A minibinder against a Lactobacillales transcriptional regulatory protein

A phenylalanine stood out from a helix of the target, a transcriptional regulatory protein from Lactobacillales, and an 89-residue minibinder gathered side chains around its ring.

Target sequence: AATNILIVEDDPMVQFIHRNYLEKIGTFDTIYSSETIADAKKLLASRSIQLVLLAIRLKDGNGIDFLTDLRRTKQTVDVILITAANEVNIVNDALHLGVIDYLIKPFTLERFEKSIQRYRTK

Starting binder: SGIREKAKRFLLRALDEAEREGSPAPVAFVYKLARMFFRVLAEVKARPDLTEEEADAILERVLARLQSLFARYIEEFRRNGGKAPKGFD

The two are predicted to dock like this:
Amino acid sequence: AATNILIVEDDPMVQFIHRNYLEKIGTFDTIYSSETIADAKKLLASRSIQLVLLAIRLKDGNGIDFLTDLRRTKQTVDVILITAANEVNIVNDALHLGVIDYLIKPFTLERFEKSIQRYRTK
Amino acid sequence: SGIREKAKRFLLRALDEAEREGSPAPVAFVYKLARMFFRVLAEVKARPDLTEEEADAILERVLARLQSLFARYIEEFRRNGGKAPKGFD
Repeated sequence: AATNILIVEDDPMVQFIHRNYLEKIGTFDTIYSSETIADAKKLLASRSIQLVLLAIRLKDGNGIDFLTDLRRTKQTVDVILITAANEVNIVNDALHLGVIDYLIKPFTLERFEKSIQRYRTK
Repeated sequence: SGIREKAKRFLLRALDEAEREGSPAPVAFVYKLARMFFRVLAEVKARPDLTEEEADAILERVLARLQSLFARYIEEFRRNGGKAPKGFD
């Protein structure tokens, strides 16, 4: 089955590393990217997307608020949160929103593969 | 254009090498190197007074420094028993 991923991240360094890791795993069909919540919403509305890698801080808003909105409108797309070490308490408070995992930057390919495996076996 | 691709290839090779060390510390260091490069790239893009040749020269100097930093880090990491060496920012 097709697995299309959306990276929601405004830091080009993180986008660069994230895309490299996804490409190395190599089991995904299309990797979409957005730098903003607004663009992420457009992609989710117009494309078949199964997994979202979602940063917490974005230039046009808070990723947790975006996730909250997705769940309130009954969007059930799977989400892995991407967080900085100083944001972990915020992530812990948001885990009830139904995320697959969260990744603390900086992260290794091995740690990322574990998150993907959790998505695959859920 | 050419220097940007050269830098990206270096960063990906560095990331691959860091991953093979079996510890998160070299990967974290490559994140720092990548952040340094992307910050300079943003700064030169924001300078309309720079010619492309001048911007490329700046990026070439930054890449040379990143390559040197990575090589020194990996050498020290391995000499330090596979633990993060001190003195790397």

All structures and binding effects described here were computed, and none was tested by experiment.

The binder's first helix ran past that phenylalanine, target F16, toward target Y21 and K24, where binder D16 made a salt bridge with the lysine. Its second helix covered target M13 and I17 and the loop around P106. Each trial altered the current lead, the best design up to that point.

The first trial was L15->Y, replacing a first-helix leucine that rested against target Y21. Engineered into the starting binder, the change was predicted to loosen binding greatly. No reliable bound arrangement emerged, so crowding by the larger ring was only a possible explanation.

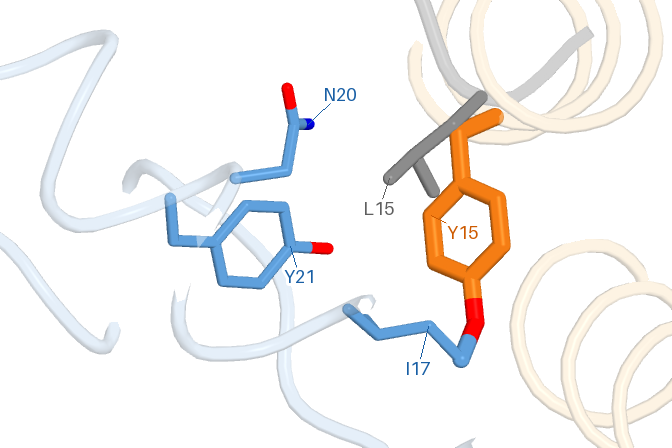
Binder L15->Y, with the old side chain in gray, the new one in orange, and target I17, N20 and Y21 in blue. These views use one predicted model apiece and draw its polar contacts as dashes; the text goes by what most predictions agree on, which may be fewer bonds.

L15->N put a small amide in place of the same leucine beside target Y21. Set against the current lead, its modelled binding was far inferior. The asparagine hydrogen-bonded to Y21, but contacts shifted elsewhere, and binder Y31 lost its bond to the backbone of target F107. A new hydrogen bond apparently could not repay the loss of leucine's nonpolar surface.

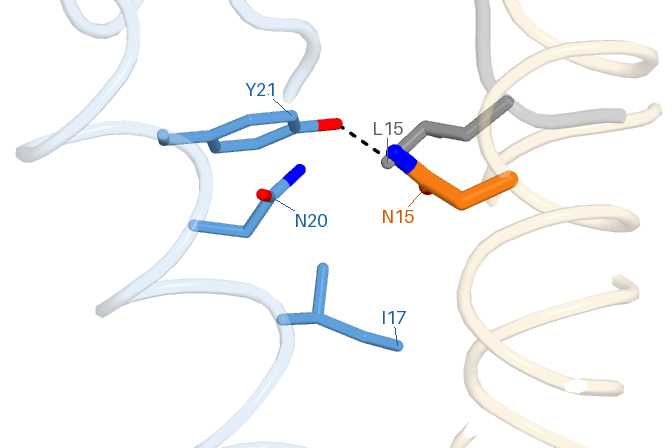
Binder L15->N beside target I17, N20 and Y21.

L12->A shortened a first-helix residue that touched target F16 and N20. Applied to this binder, it yielded much tighter predicted binding and was carried forward. Alanine kept only the F16 contact, while binder L11 reached target M13 and binder Y31 reached target V14 and K105. Less bulk may have let the helices settle better, despite losses that included the salt bridge from binder R35 to target D11.

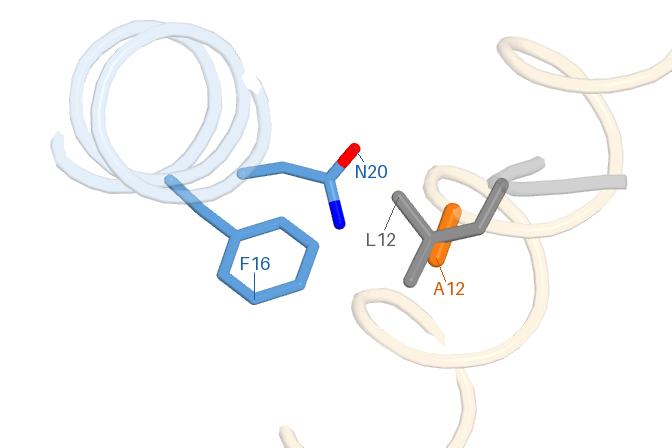
Binder L12->A beside target F16 and N20.

V40->G removed a second-helix side chain that had no lasting contact with the target. For this variant, expected binding was much weaker than the current lead's. Glycine made no steady contact either, so the contacts offered no explanation, although glycine can destabilize a helix.

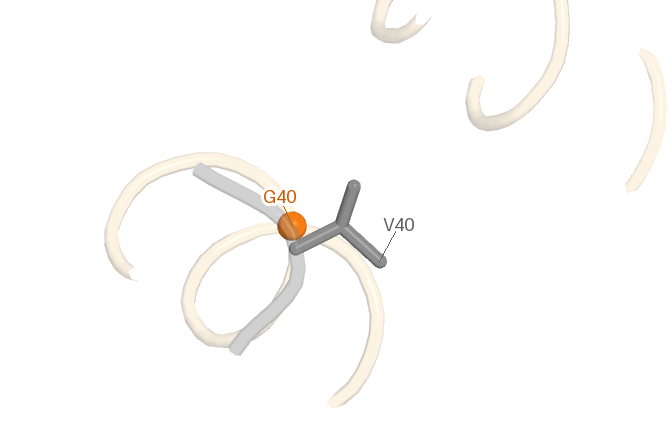
Binder V40->G, with the old binder overlaid on the new pose and no target residue near enough to draw.

A28->W enlarged a second-helix alanine lying against target P106. Built into the current lead, it sharply weakened predicted binding. Tryptophan still touched P106 and some contacts appeared elsewhere, but binder V27 lost target T108 and binder Y31 lost target K105. The bulky ring probably disturbed the fit along this loop.

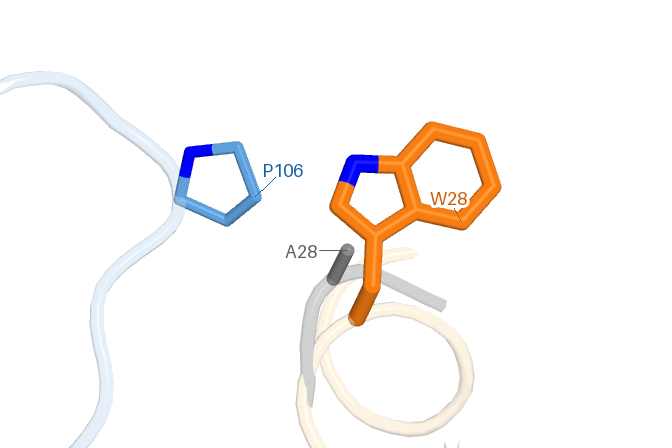
Binder A28->W next to target P106.

The next trial paired R4->E with L11->R in the first helix. Binder R4 had only grazed target P12 and M13, whereas L11 lay against target M13 and F16. Compared with the current lead, the pair was far inferior in computed binding and had no dependable placement. Putting a charge against two nonpolar residues was a plausible cost, but neither change was tried alone.

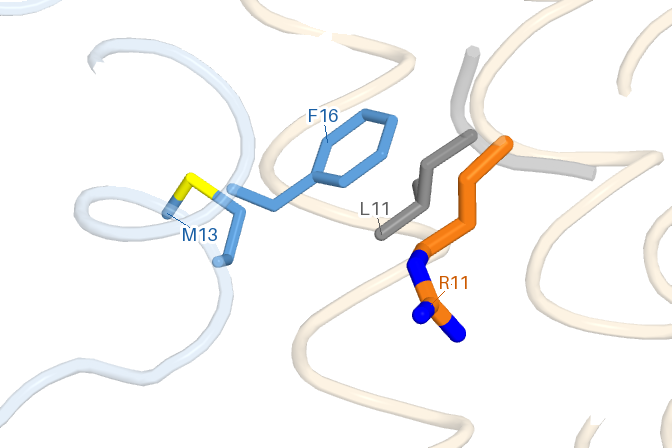
Binder L11->R beside target M13 and F16.

K8->V replaced a first-helix lysine that leaned on target F16. The change yielded a much looser binder in the prediction. Valine still met F16, but binder L11 lost target M13, and binder Y31 lost target V14 and a hydrogen bond it had been making to target H18. Valine's branching close to the backbone may have shifted how the helix sat.

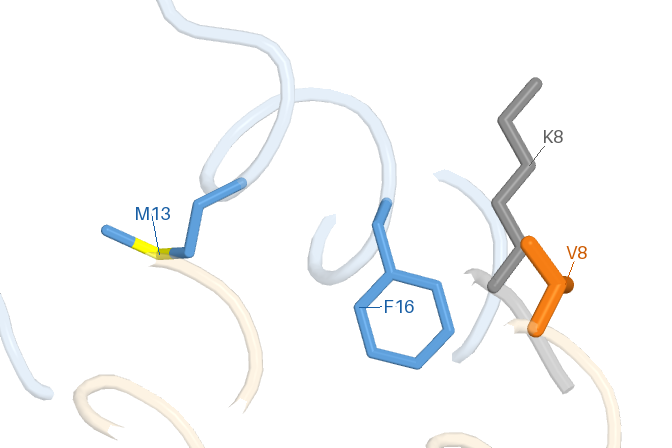
Binder K8->V beside target M13 and F16.

K8->L and F38->W came together, altering the lysine on target F16 and a second-helix ring then touching target D11 and P12. Binding was expected to be weaker than the current lead's. Both new residues kept those partners and added target M13. More nonpolar contact was evidently not enough, though the loss could not be assigned to either change.

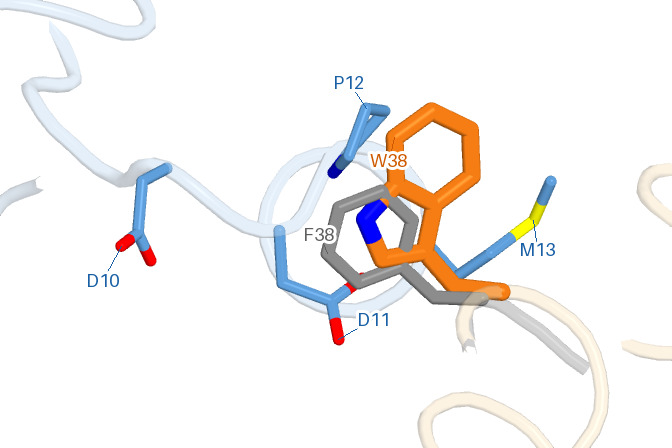
Binder F38->W near target D10, D11, P12 and M13.

P24->T was combined with Y31->S in the second helix. Binder P24 had just brushed target T108, while Y31 nestled among target V14, I17, K105 and P106 and hydrogen-bonded to H18. Introduced into the current lead, the pair greatly loosened predicted binding and left no trustworthy complex. Serine probably left the ring's space unfilled, although losing the proline may also have mattered.

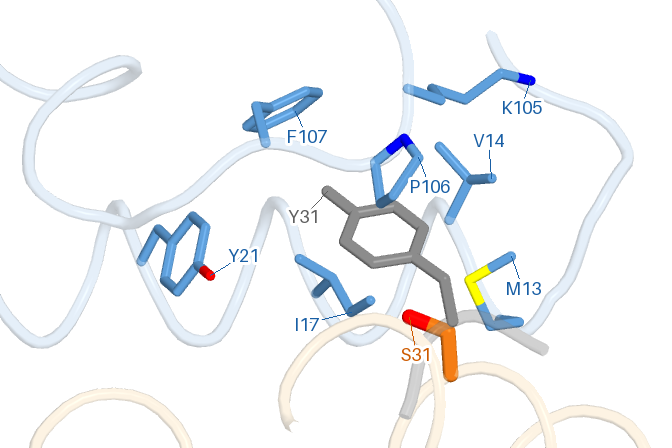
Binder Y31->S among target residues including V14, I17, K105 and P106.

K8->F and E19->Y placed two rings on the first helix. Binder K8 had touched target F16, and E19 had lain against target T108 and L109, hydrogen-bonding to Y21 and the L109 backbone. Against the current lead, modelled binding was far inferior, with no convincing bound position. Tyrosine may have been unable to reproduce the carboxylate's bonds, but its effect was not isolated.

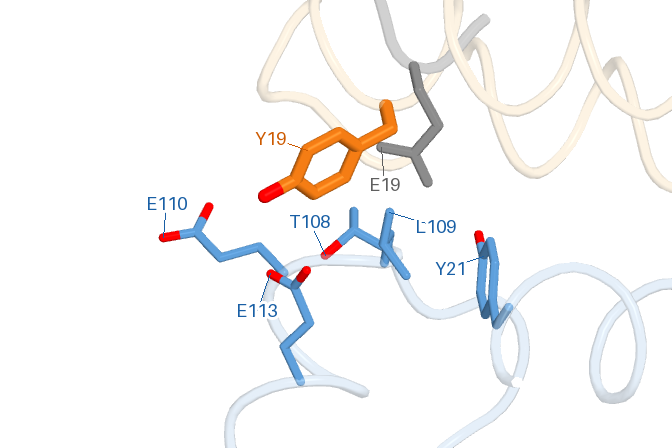
Binder E19->Y near target Y21, T108, L109, E110 and E113.

Y31->I changed only the tyrosine lodged between target V14, I17 and H18 and the P106 loop. Applied alone, it yielded a far looser predicted binder, which could not be placed reliably. Hydrophobic character by itself seemed insufficient here, since isoleucine lacks the ring's reach and flat face.

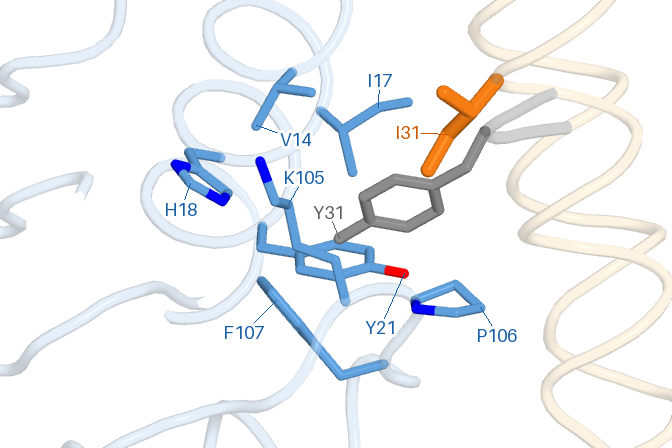
Binder Y31->I among target residues including V14, I17, H18 and P106.

L15->Y returned, now in the binder carrying A12, where the leucine still touched target Y21. Expected binding was much weaker than the current lead's, again without a credible complex. Trimming nearby position 12 had apparently not made room for a ring.

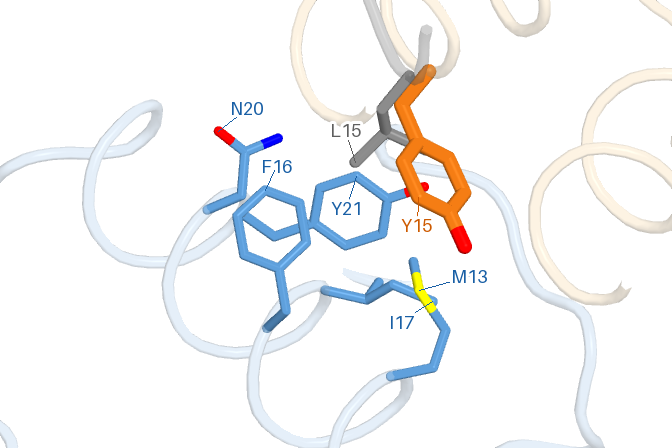
Binder L15->Y near target M13, F16, I17, N20 and Y21.

F38->Y added a hydroxyl to the ring on target D11 and P12, and D49->E lengthened a binder loop residue with no stable target contact. Engineered into the current lead, the pair tightened predicted binding, and both changes were kept. Tyrosine retained the same partners, E49 remained unengaged, and binder L15 gained target I17, as it had in some losing variants. A more polar ring may have suited the target aspartate, but neither change could be credited separately.

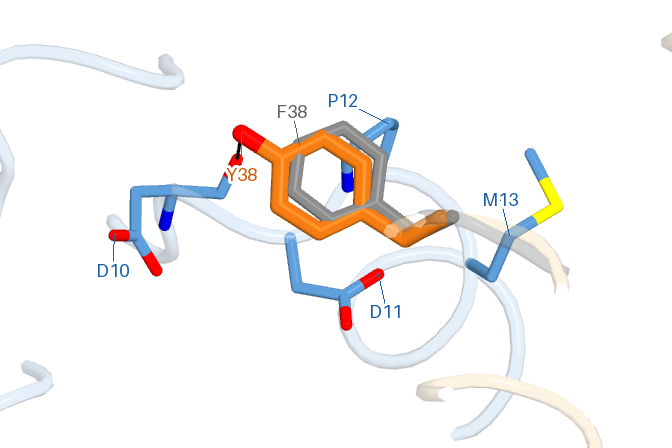
Binder F38->Y near target D10, D11, P12 and M13.

L11->Q accompanied Y31->I, altering the leucine on target M13 and F16 and the tyrosine between the target's helix and loop. Set against the current lead, the variant was far inferior in predicted binding and gave no reliable arrangement. Since Y31->I had already fared badly alone, the trial said little about glutamine.

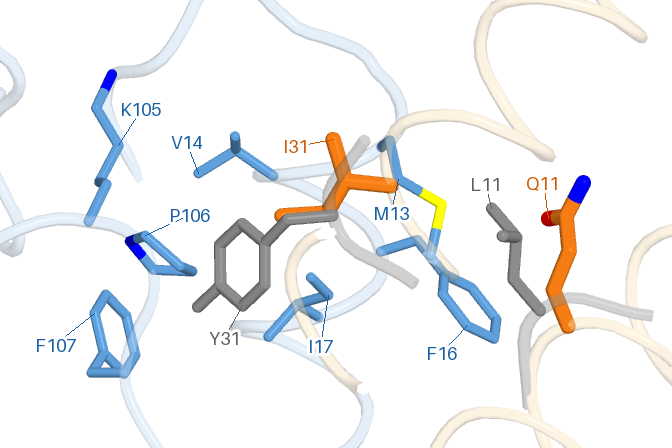
Binder Y31->I and L11->Q with target residues including M13, F16, I17 and P106.

V40->G was tried again, with the valine still making no sustained target contact. This time it yielded a binder predicted to be about equivalent to the current lead, and it was not adopted. Glycine also stayed out of the interface. The contacts did not explain why the same change had been so costly in the earlier background.

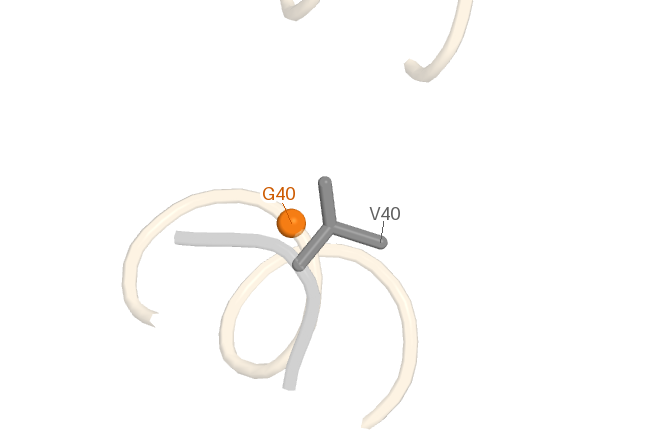
Binder V40->G, with no target residue close enough to show.

Y38->S exchanged the ring on target D11 and P12 for a short side chain bearing a hydroxyl. For this variant, expected binding was stronger, and it became the current lead. Serine stayed against P12 and hydrogen-bonded to target D11 and the backbone of M13. Its hydroxyl, held close to the binder helix, probably met polar partners that tyrosine's overshot.

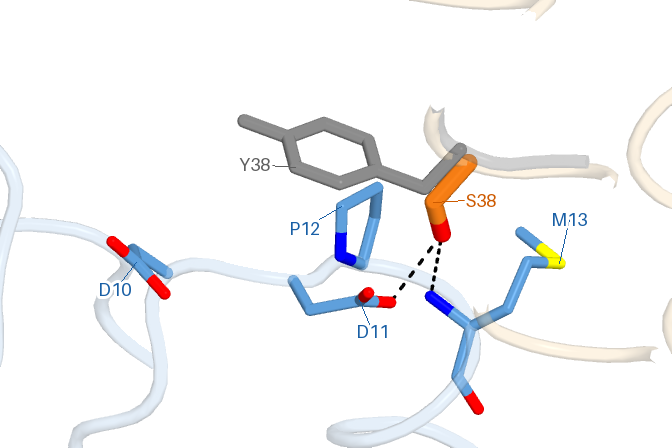
Binder Y38->S near target D10, D11, P12 and M13.

L15->F and E19->I replaced the leucine on target Y21 and the glutamate bonded to target Y21 and the L109 backbone. Built into the current lead, they loosened computed binding severely. Phenylalanine spread across target I17, N20, Y21 and K24, isoleucine touched only K24, and binder V27 lost target T108. Losing hold of the loop was a likely cause, though the larger ring could have contributed.

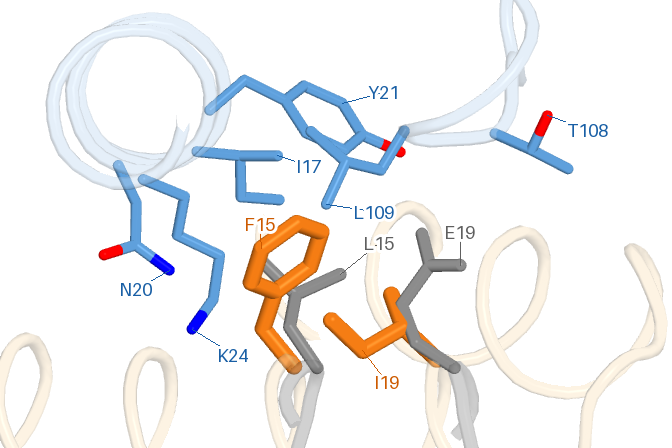
Binder L15->F and E19->I with target I17, N20, Y21, K24, T108 and L109.

Y31->F removed the hydroxyl that bonded to target H18, leaving the ring that touched V14, I17, K105 and P106. Compared with the current lead, modelled binding was essentially indistinguishable, and tyrosine stayed. Phenylalanine gave up target H18 and K105 but gained F107. Taken with the isoleucine result, this suggested that the ring mattered more than its hydrogen bond.

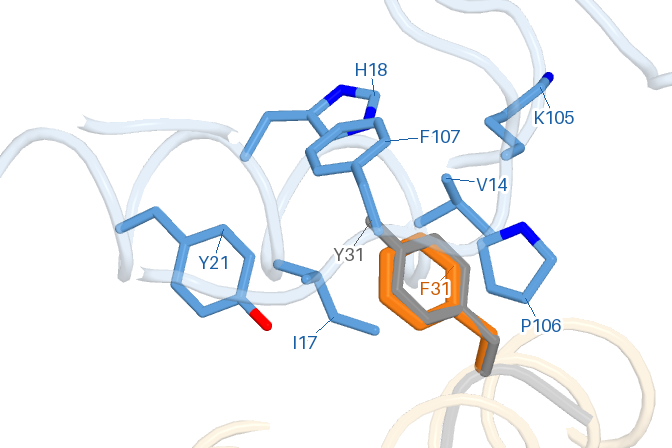
Binder Y31->F among target residues including I17, H18, P106 and F107.

K8->E reversed the charge of a residue then resting on target M13 and F16. It yielded predicted binding on par with the current lead's, so lysine was retained. Glutamate kept the F16 contact. Given valine's poor showing, a flexible, helix-friendly side chain seemed more important here than the sign of its charge.

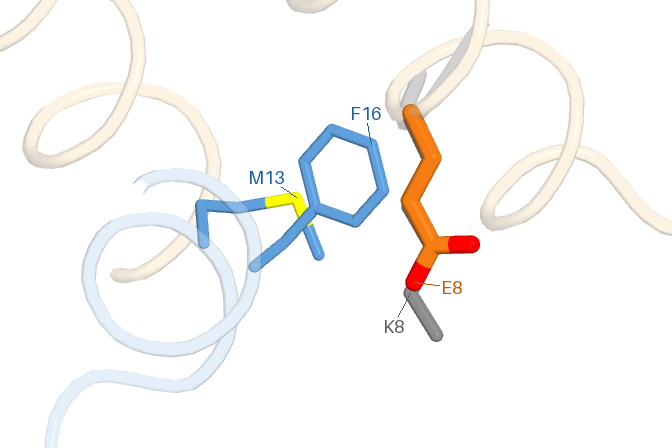
Binder K8->E beside target M13 and F16.

The best design overall carried L12->A, F38->S (by way of tyrosine) and D49->E. Its interface was modelled with confidence, and its predicted binding was far better than the starting binder's.

Final binder: SGIREKAKRFLARALDEAEREGSPAPVAFVYKLARMFSRVLAEVKARPELTEEEADAILERVLARLQSLFARYIEEFRRNGGKAPKGFD

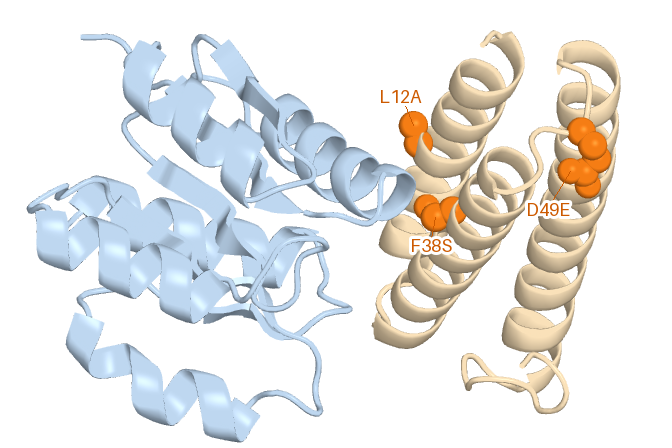
The whole final complex, with the target in pale blue, the binder in pale orange and side chains differing from the start as orange spheres.

The predictions favored a closely fitted nonpolar center with polar contacts at its ends. At the center, binder position 31 called for an aromatic ring, tyrosine or phenylalanine, between target V14, I17 and P106. Binder L11 covered target M13 and F16, and leucine at 15 suited target Y21 better than tyrosine or asparagine. Alanine was preferred at binder positions 12 and 28, facing target F16 and P106 respectively, while position 8 accepted a flexible side chain of either charge.

At one end, the favored design used a small hydrogen-bonding serine at 38 beside target D11. At the other, it kept binder E19 bonded to target Y21 and the L109 backbone, and binder D16 paired with target K24. The evidence for binder L11 and E19 came only from paired changes, and D16 was never varied. The predictions argued against bulk at binder positions 12, 15 and 28, valine at 8 and loss of the ring at 31, and they gave reason for caution with glycine at 40.